# Side-chain swaps in an antibody Fv against a glutaredoxin domain

The target was a glutaredoxin domain-containing protein, possibly represented by just one of its domains. Its site spanned strands, neighbouring helices and loops, mixing hydrophobic side chains with many charged ones.

Target sequence: MVEIIMFTGDTCGKCKGAKFNLGNLPPEAKEKLNLIERNVDQDPMAKRILTEKMGLNTLPTFVIDGNYDKPLIGFEENMGKIMEVLGL

Starting Fv: VH: QVHLVQSGSELKKPGASVKVSCKASGYTFTSSPIKWVRQAPGQGLEWMGWISRYSGKPAYAQGFTGRFVFSLDTSVDTAFLEISSLKTEDTGIYYCATDEKEYDSSGYYNSLPPSVWGRGTLVTVSS VL: QSVLTQPPSASGTPGQSVNISCSGSSSNIFIRFVYWYQQLPGTAPKLLIYRDNKRPSGVPDRFSGSKSDTSASLAISGLRSEDEADYYCATYDPSLSGVLFGGGTKLTVL

Computed backbone of the complex, before any changes:
Amino acid sequence: MVEIIMFTGDTCGKCKGAKFNLGNLPPEAKEKLNLIERNVDQDPMAKRILTEKMGLNTLPTFVIDGNYDKPLIGFEENMGKIMEVLGL
Amino acid sequence: QVHLVQSGSELKKPGASVKVSCKASGYTFTSSPIKWVRQAPGQGLEWMGWISRYSGKPAYAQGFTGRFVFSLDTSVDTAFLEISSLKTEDTGIYYCATDEKEYDSSGYYNSLPPSVWGRGTLVTVSS
Amino acid sequence: QSVLTQPPSASGTPGQSVNISCSGSSSNIFIRFVYWYQQLPGTAPKLLIYRDNKRPSGVPDRFSGSKSDTSASLAISGLRSEDEADYYCATYDPSLSGVLFGGGTKLTVL
């Protein structure tokens, strides 16, 4: 099982596109995926994690398996890596 | 709604084997694996691991990589836990669990830790 | 090793409020969602709180969750005798490929 934390925001159009693509993954890939959305506009802890722990302000940003030292900034930029981790 | 129906209680002697079943039934669309949790008498919940419903590949928590075997029969949507060479310390309640999906516009939501639990199977190992 | 520490017991009287603590670290509590399970005597665990502070359908609003950087709390207001149960906090822990449970808290309603 792969944990992917996706940091999002209320007005993030690219976040909506990322959620749509991840929601349309094949069932076998979705079974491996523990997708956790953290909306920085609705969750002050998520905002603190993104800005204080990671030093970022870009959305969407992804963290795979708790590796906060190597965030993936942007969905389109990292779609290949995300799919590779899910065995696609 | 997903329902997990577990097999009945078992009374075993040390050195025997046991096979607990967990049948998923009811209306469901789920991508979540079948998860196994142990509870020894008077003790807390202990994660054992999980099995993929699509590949049948198990993953075991540390301490459960030996005598514990997860398996799946996809033709009847049933997961199994087999414990070999039973010891008295294997006495406890064995739960299967999974996630219930909440659908949004994308048709996907994965909730962990598990939201749907079987009633548990009591395994008693005594000489 | 990651550990979630709960008091072994808690108590209250009907109509009062109690809090059940779940102590961890910034590596589990701060960055991960906390879940709470209720286990009534002789029954399977029931998901009570998910994603820190959200209630599944059918869970009364007198149950609430909160957290800080290193600890989480389950608050139960308007205690009832039916709330007498074991309560477990939990997080998903990828290093375990699964769930890290707290040790559990037995709540007695006097």

Binding was never measured: every structure and outcome here was a computed prediction. Numbering is sequential along each chain and follows no antibody scheme. Binder residues are labelled heavy-chain or light-chain, and all others belong to the target. Each trial was built on and compared with the incumbent, the best design up to that point.

## 1. Heavy-chain Y108F and light-chain F30N

Heavy-chain Y108F with light-chain F30N was predicted to weaken binding. In CDR-H3, the tyrosine had rested against target G23 and K30 and hydrogen-bonded to the backbone of K30 and L33. In CDR-L1, the phenylalanine had covered target M45, R48 and I49. The variant could not be placed reliably. Losing either the hydroxyl or the aromatic cover could have been responsible, and the starting design stayed.

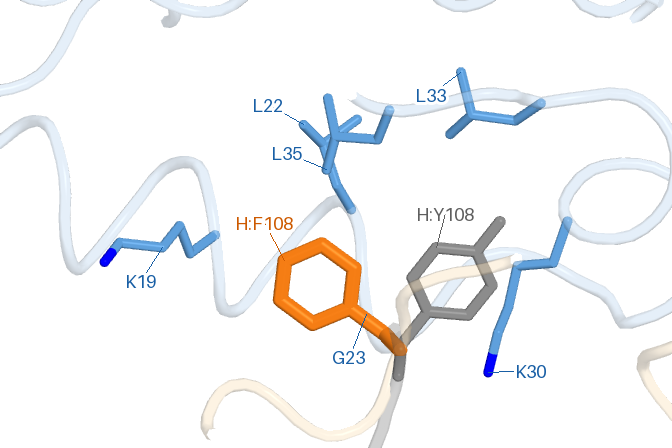
Heavy-chain Y108F near target G23, K30 and L33, with the old side chain gray, the new one orange and target residues blue. In every panel, a dashed line is a polar contact in that particular model; a bond that most other predictions lack is treated as absent in the text.

## 2. Heavy-chain W50L and light-chain F33S

Swapping in heavy-chain W50L and light-chain F33S brought a large predicted loss. The CDR-H2 tryptophan had lain against target M1, and the CDR-L1 phenylalanine against I36 and R38. No dependable complex emerged. Both swaps removed broad rings suited to covering such side chains, so neither could be singled out, and both were dropped.

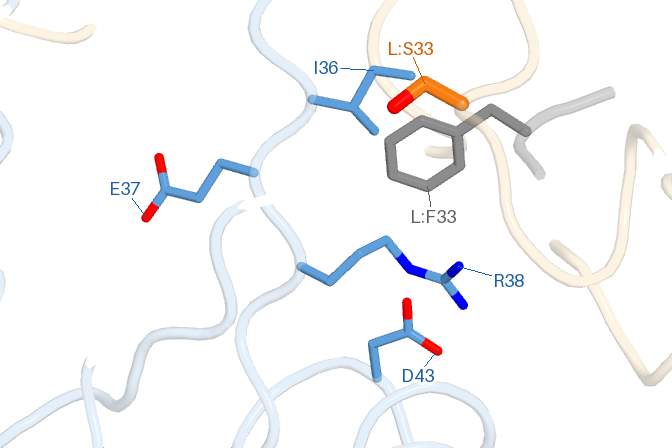
Light-chain F33S beside target I36, E37, R38 and D43.

## 3. Heavy-chain Y109F

Heavy-chain Y109F left predicted affinity about the same. This CDR-H3 tyrosine had no steady target contact, and phenylalanine only grazed target L35. The hydroxyl appeared dispensable in this setting, but the swap was not kept.

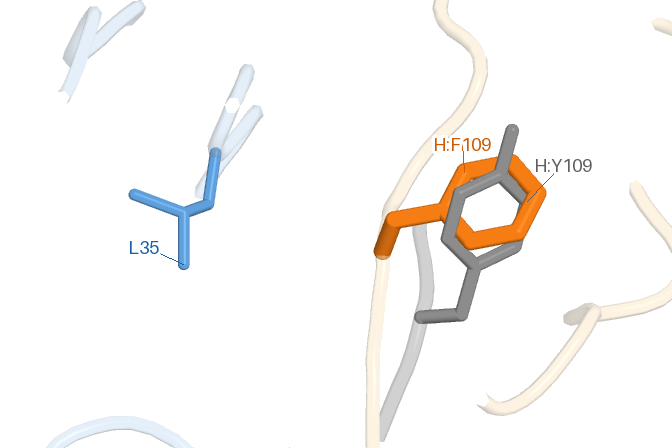
Heavy-chain Y109F with target L35.

## 4. Light-chain I31L

Light-chain I31L was predicted to strengthen binding. Like isoleucine, leucine at this CDR-L1 position nestled against target I49, K53 and Y68, but its backbone hydrogen bond went to Y68 instead of R38. Elsewhere, light-chain P94 reached target E3, heavy-chain Y108 lost its packing against K30, and heavy-chain K101 approached the like-charged K30. Moving the side-chain branch away from the backbone may have seated the loop better while preserving hydrophobic contact. This design became the incumbent.

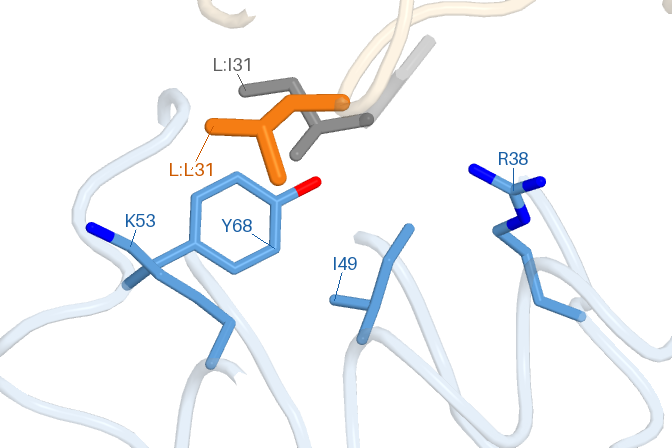
Light-chain I31L among target R38, I49, K53 and Y68.

## 5. Heavy-chain S31D and light-chain L31N

With heavy-chain S31D and light-chain L31N, predicted affinity fell. The CDR-H1 serine had only brushed target E31, and aspartate brushed both P27 and E31, bringing acid near acid. The asparagine made backbone hydrogen bonds to target R38 and Y68 and still met K53, but lost I49. The light-chain P94 contact with E3 also disappeared. Charge repulsion and lost hydrophobic contact were both plausible causes, and the incumbent stood.

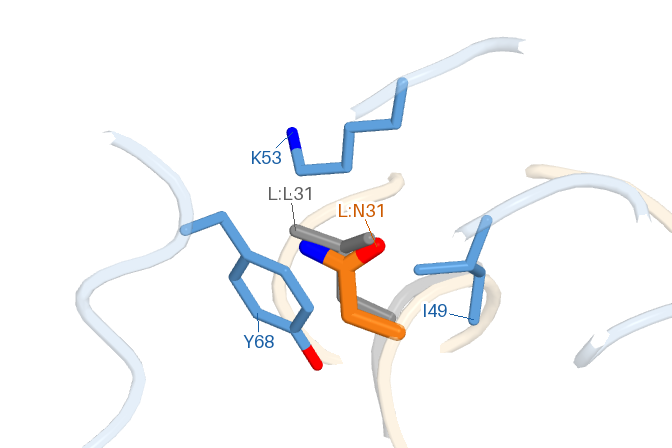
Light-chain L31N beside target I49, K53 and Y68.

## 6. Heavy-chain N110Q

Heavy-chain N110Q made little difference to predicted binding. The CDR-H3 asparagine had hydrogen-bonded to the target backbone at K30, E31 and L33, whereas the longer glutamine only skimmed M1, E31, L33 and N34. The contacts did not explain why losing those bonds cost so little. The swap was set aside.

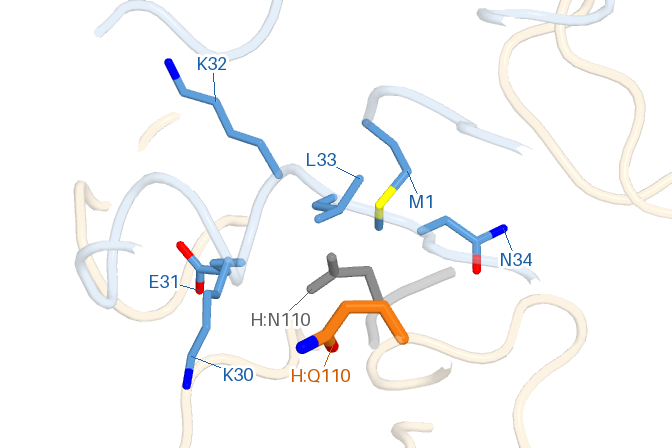
Heavy-chain N110Q near target M1, K30, E31, L33 and N34.

## 7. Light-chain Y92N

Predicted affinity held roughly level with light-chain Y92N. The CDR-L3 tyrosine had leaned on target E3, and asparagine hydrogen-bonded to it instead, while light-chain P94 lost touch with that residue. The polar bond may have offset the lost packing. The incumbent kept its tyrosine.

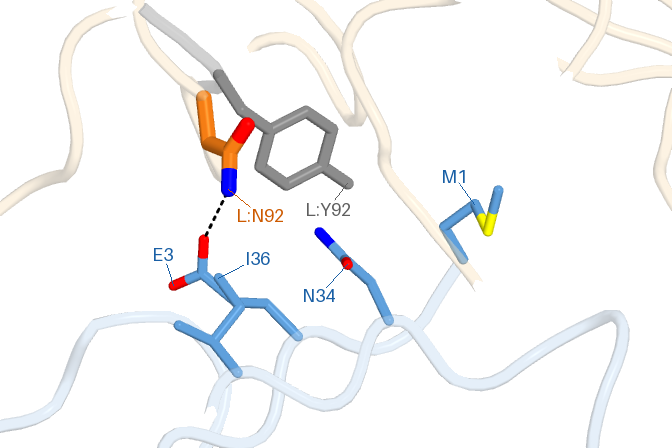
Light-chain Y92N near target M1, E3, N34 and I36.

## 8. Heavy-chain Y109F and light-chain R32A

Heavy-chain Y109F with light-chain R32A was predicted to weaken binding sharply. In the incumbent, the tyrosine lightly touched target G23, K30 and L33, and the CDR-L1 arginine formed a salt bridge with E3. The variant had no trustworthy placement and was dropped. Since heavy-chain Y109F had been neutral in the starting design, the arginine's removal was the likelier cause.

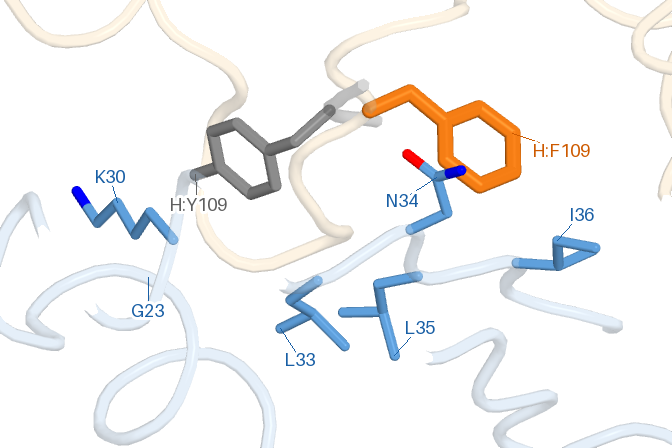
Heavy-chain Y109F near target G23, K30, L33 and L35.

## 9. Heavy-chain Y109S and light-chain R32F

Pairing heavy-chain Y109S with light-chain R32F gave a large predicted loss. Serine removed the ring near target G23, K30 and L33, while phenylalanine offered bulk but no charge to pair with E3. The binding position became uncertain, and the two effects could not be separated. Neither swap was kept.

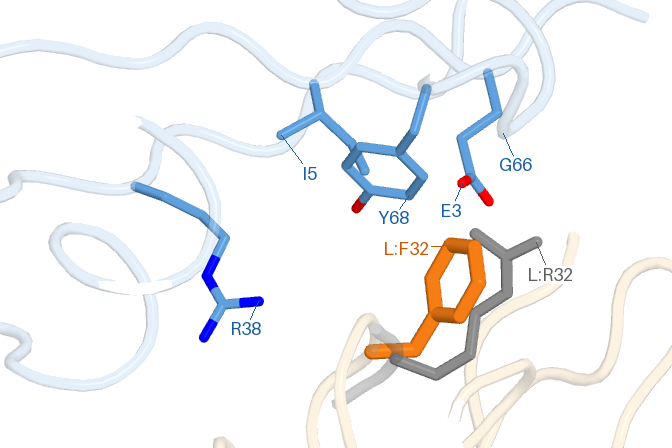
Light-chain R32F near target E3, I5, R38 and Y68.

## 10. Heavy-chain N110F and light-chain F33S

Heavy-chain N110F and light-chain F33S together sent predicted affinity steeply down. The first replaced an amide bonded to the target backbone at K30, E31 and L33 with a ring unable to make those bonds. The second took away the ring covering target I36 and R38. As in trial 2, which shared light-chain F33S, no reliable complex formed, though neither trial isolated that swap. The incumbent remained.

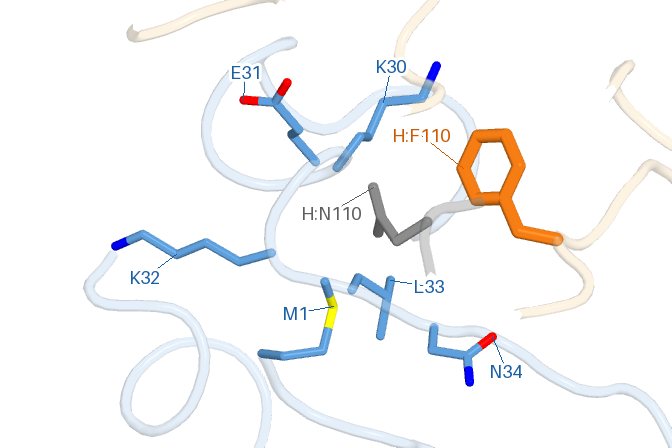
Heavy-chain N110F overlaid on the incumbent's pose, near target K30, E31, L33 and N34.

## 11. Light-chain R32Y

On its own, light-chain R32Y was predicted to weaken binding greatly. Tyrosine could not reproduce the salt bridge to target E3, and the Fv found no well-defined position. With no second swap involved, this showed that the incumbent depended on the arginine, whether for its charge or its long, flexible shape. It was retained.

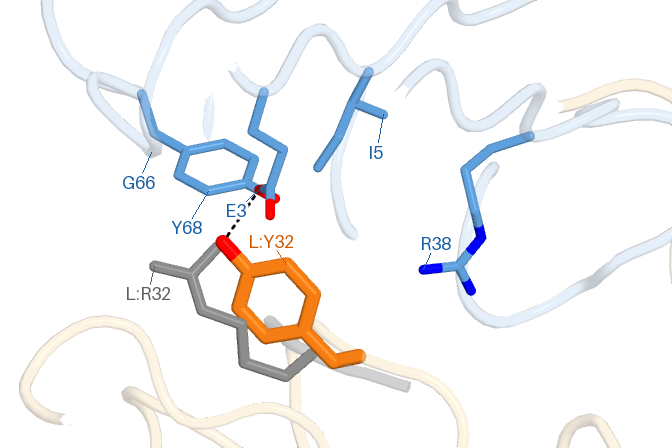
Light-chain R32Y near target E3, I5, R38 and Y68.

## 12. Heavy-chain Y109F and N110Q

Combining heavy-chain Y109F and N110Q produced a large predicted gain. Where tyrosine had made only glancing contacts, phenylalanine settled against target K30, L33 and L35. Glutamine gave up asparagine's bonds to the target backbone at K30, E31 and L33, instead lying against E37 and hydrogen-bonding to its backbone.

Neighbouring residues changed partners too. Heavy-chain Y108 reached target M6 and L22, heavy-chain S111 hydrogen-bonded to the backbone of L33, and heavy-chain K101 no longer crowded the like-charged K30.

Each swap had been neutral alone, although heavy-chain Y109F was tested before light-chain I31L was adopted. Together they appeared to reseat CDR-H3, with rings on hydrophobic surface and polar groups along the target strand. Both entered the incumbent.

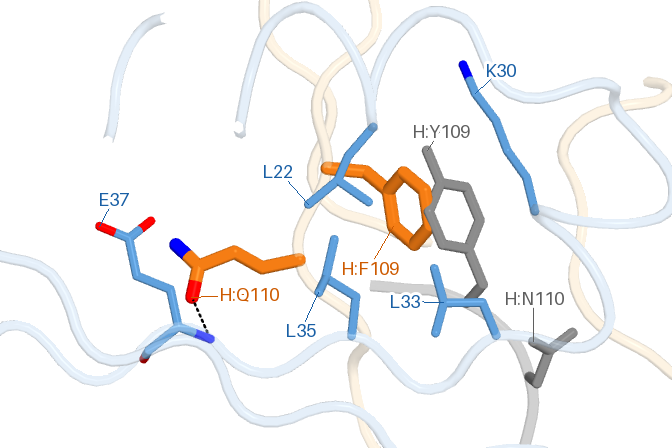
Heavy-chain Y109F and N110Q, with the two binders superimposed, near target L22, K30, L33, L35 and E37.

## 13. Heavy-chain S32Y and light-chain L31A

Heavy-chain S32Y with light-chain L31A lowered predicted affinity sharply. The CDR-H1 serine had grazed target E31, and tyrosine found no steady partner. Alanine lost leucine's hold on target I49 and K53, only skimming I5, R38 and Y68. The Fv shifted: heavy-chain P33 and R53 lost contacts around target E31, while heavy-chain S55 bonded to E31 and heavy-chain S106 to the backbone of L35. Either the added bulk or the shortened side chain could have caused the move, and the pair was discarded.

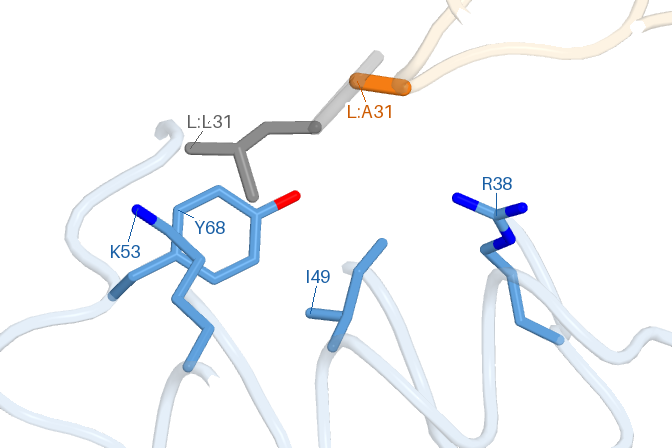
Light-chain L31A among target R38, I49, K53 and Y68.

## 14. Heavy-chain Q110S and light-chain Y92K

For heavy-chain Q110S with light-chain Y92K, the predicted loss was large. Serine no longer reached target E37 and only brushed L33 through I36. Lysine made slight contact with target E3 and N34, where tyrosine had rested on E3. Heavy-chain Y108 lost target L22, heavy-chain F109 lost K30, and heavy-chain S111 lost its bond to L33. A restored salt bridge from light-chain R32 to target E3 did not compensate. Shortening the glutamine may have loosened CDR-H3, but the lysine could also have contributed. Neither was adopted.

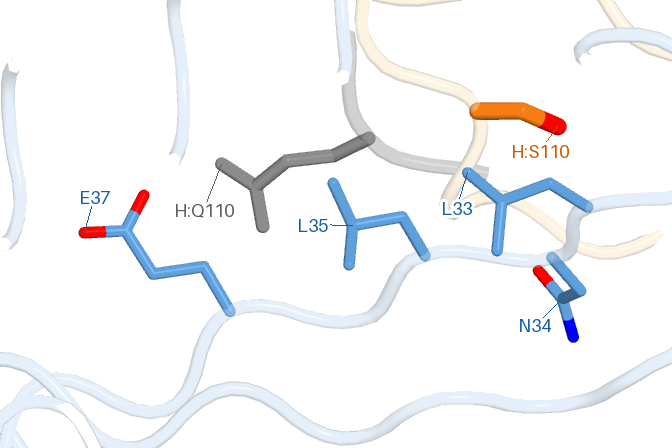
Heavy-chain Q110S beside target L33, N34, L35 and E37.

## 15. Heavy-chain Y108N and light-chain L31M

Heavy-chain Y108N with light-chain L31M was predicted to weaken binding substantially. The tyrosine had lain among target M6, K19, L22 and L35 and hydrogen-bonded to E37. Asparagine held no steady contact, and heavy-chain S111 lost its grip on target L35. Methionine preserved leucine's contacts with target I49, K53 and Y68, so the missing ring was the more probable cause. The incumbent was unchanged.

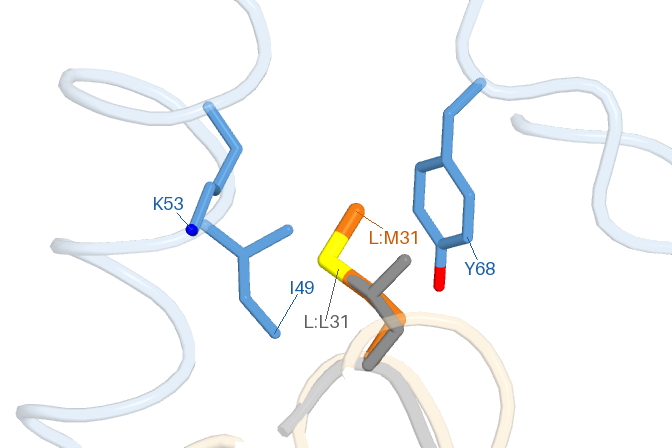
Light-chain L31M beside target I49, K53 and Y68.

## 16. Light-chain R32A

Predicted affinity dropped steeply with light-chain R32A alone. In this incumbent the arginine no longer bridged to target E3 and only grazed R38, as did alanine. The differences lay in CDR-H3, where heavy-chain Y108 lost target M6 and L22, and heavy-chain Q110 lost its packing against E37. Direct contacts did not explain the result; the arginine may have supported the arrangement of the loops. It stayed.

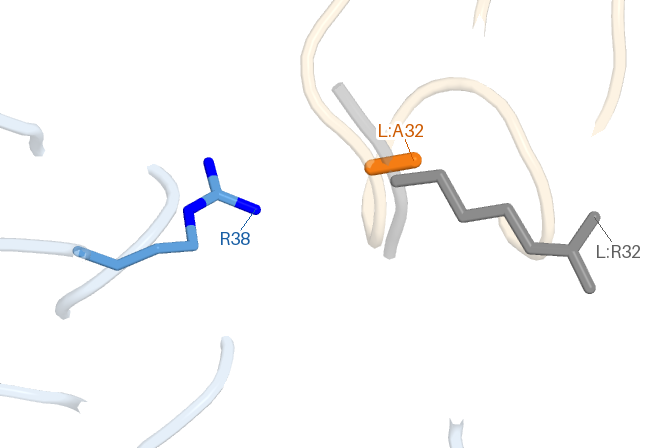
Light-chain R32A beside target R38.

## 17. Light-chain F33Y

Light-chain F33Y led to a large predicted loss. Tyrosine covered target I36 and R38 just as phenylalanine had. However, heavy-chain Y108 lost target M6 and picked up G23, heavy-chain F109 lost L35, and heavy-chain Q110 no longer lay against E37. The added hydroxyl may have been hard to accommodate without disturbing CDR-H3. The swap was not kept.

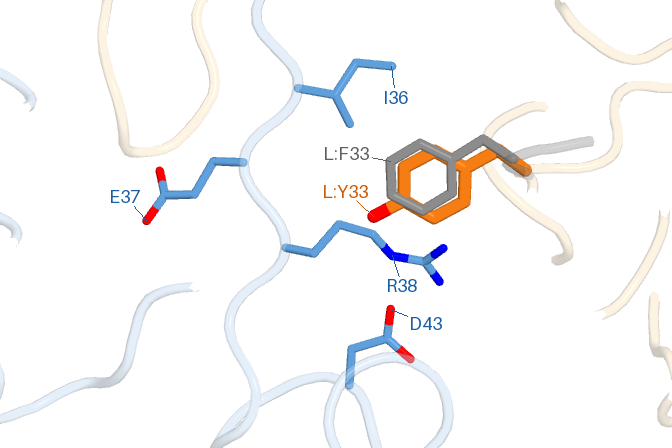
Light-chain F33Y beside target I36, E37, R38 and D43.

## The best design

The best design came from trial 12 and carried light-chain I31L with heavy-chain Y109F and N110Q. It was predicted to bind far more strongly than the start, through a confidently modelled interface.

Final Fv: VH: QVHLVQSGSELKKPGASVKVSCKASGYTFTSSPIKWVRQAPGQGLEWMGWISRYSGKPAYAQGFTGRFVFSLDTSVDTAFLEISSLKTEDTGIYYCATDEKEYDSSGYFQSLPPSVWGRGTLVTVSS VL: QSVLTQPPSASGTPGQSVNISCSGSSSNIFLRFVYWYQQLPGTAPKLLIYRDNKRPSGVPDRFSGSKSDTSASLAISGLRSEDEADYYCATYDPSLSGVLFGGGTKLTVL

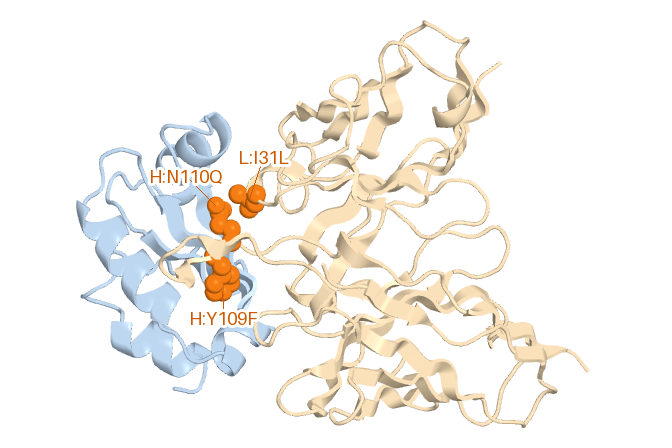
The whole final complex, with the target pale blue, the binder pale orange and side chains differing from the start as orange spheres.

## What this target wanted from a binder

The predictions favored a CDR-H3 that combined hydrophobic cover with backbone hydrogen bonding. Heavy-chain Y108 supplied a ring for target M6, K19, L22 and L35, plus a hydrogen bond to E37. Heavy-chain F109 covered target K30, L33 and L35, while the long amide of heavy-chain Q110 reached the E37 backbone and heavy-chain S111 bonded along L33 and L35. The swaps at heavy-chain 109 and 110 helped as a pair, so neutral swaps at adjacent positions were worth combining.

In CDR-L1, the predictions favored leucine at light-chain 31 against target I49, K53 and Y68, arginine at light-chain 32, and phenylalanine at light-chain 33 over I36 and R38. Light-chain F30 on the target helix and heavy-chain W50 on target M1 also carried the interface, though neither was tested alone. Light-chain 92 tolerated asparagine in an earlier incumbent.

The clearest things to avoid were replacing light-chain R32, even when it appeared to touch little, and adding a hydroxyl to light-chain F33. Shrinking the interface rings, light-chain L31 or heavy-chain Q110 also accompanied predicted losses, though always alongside a second swap.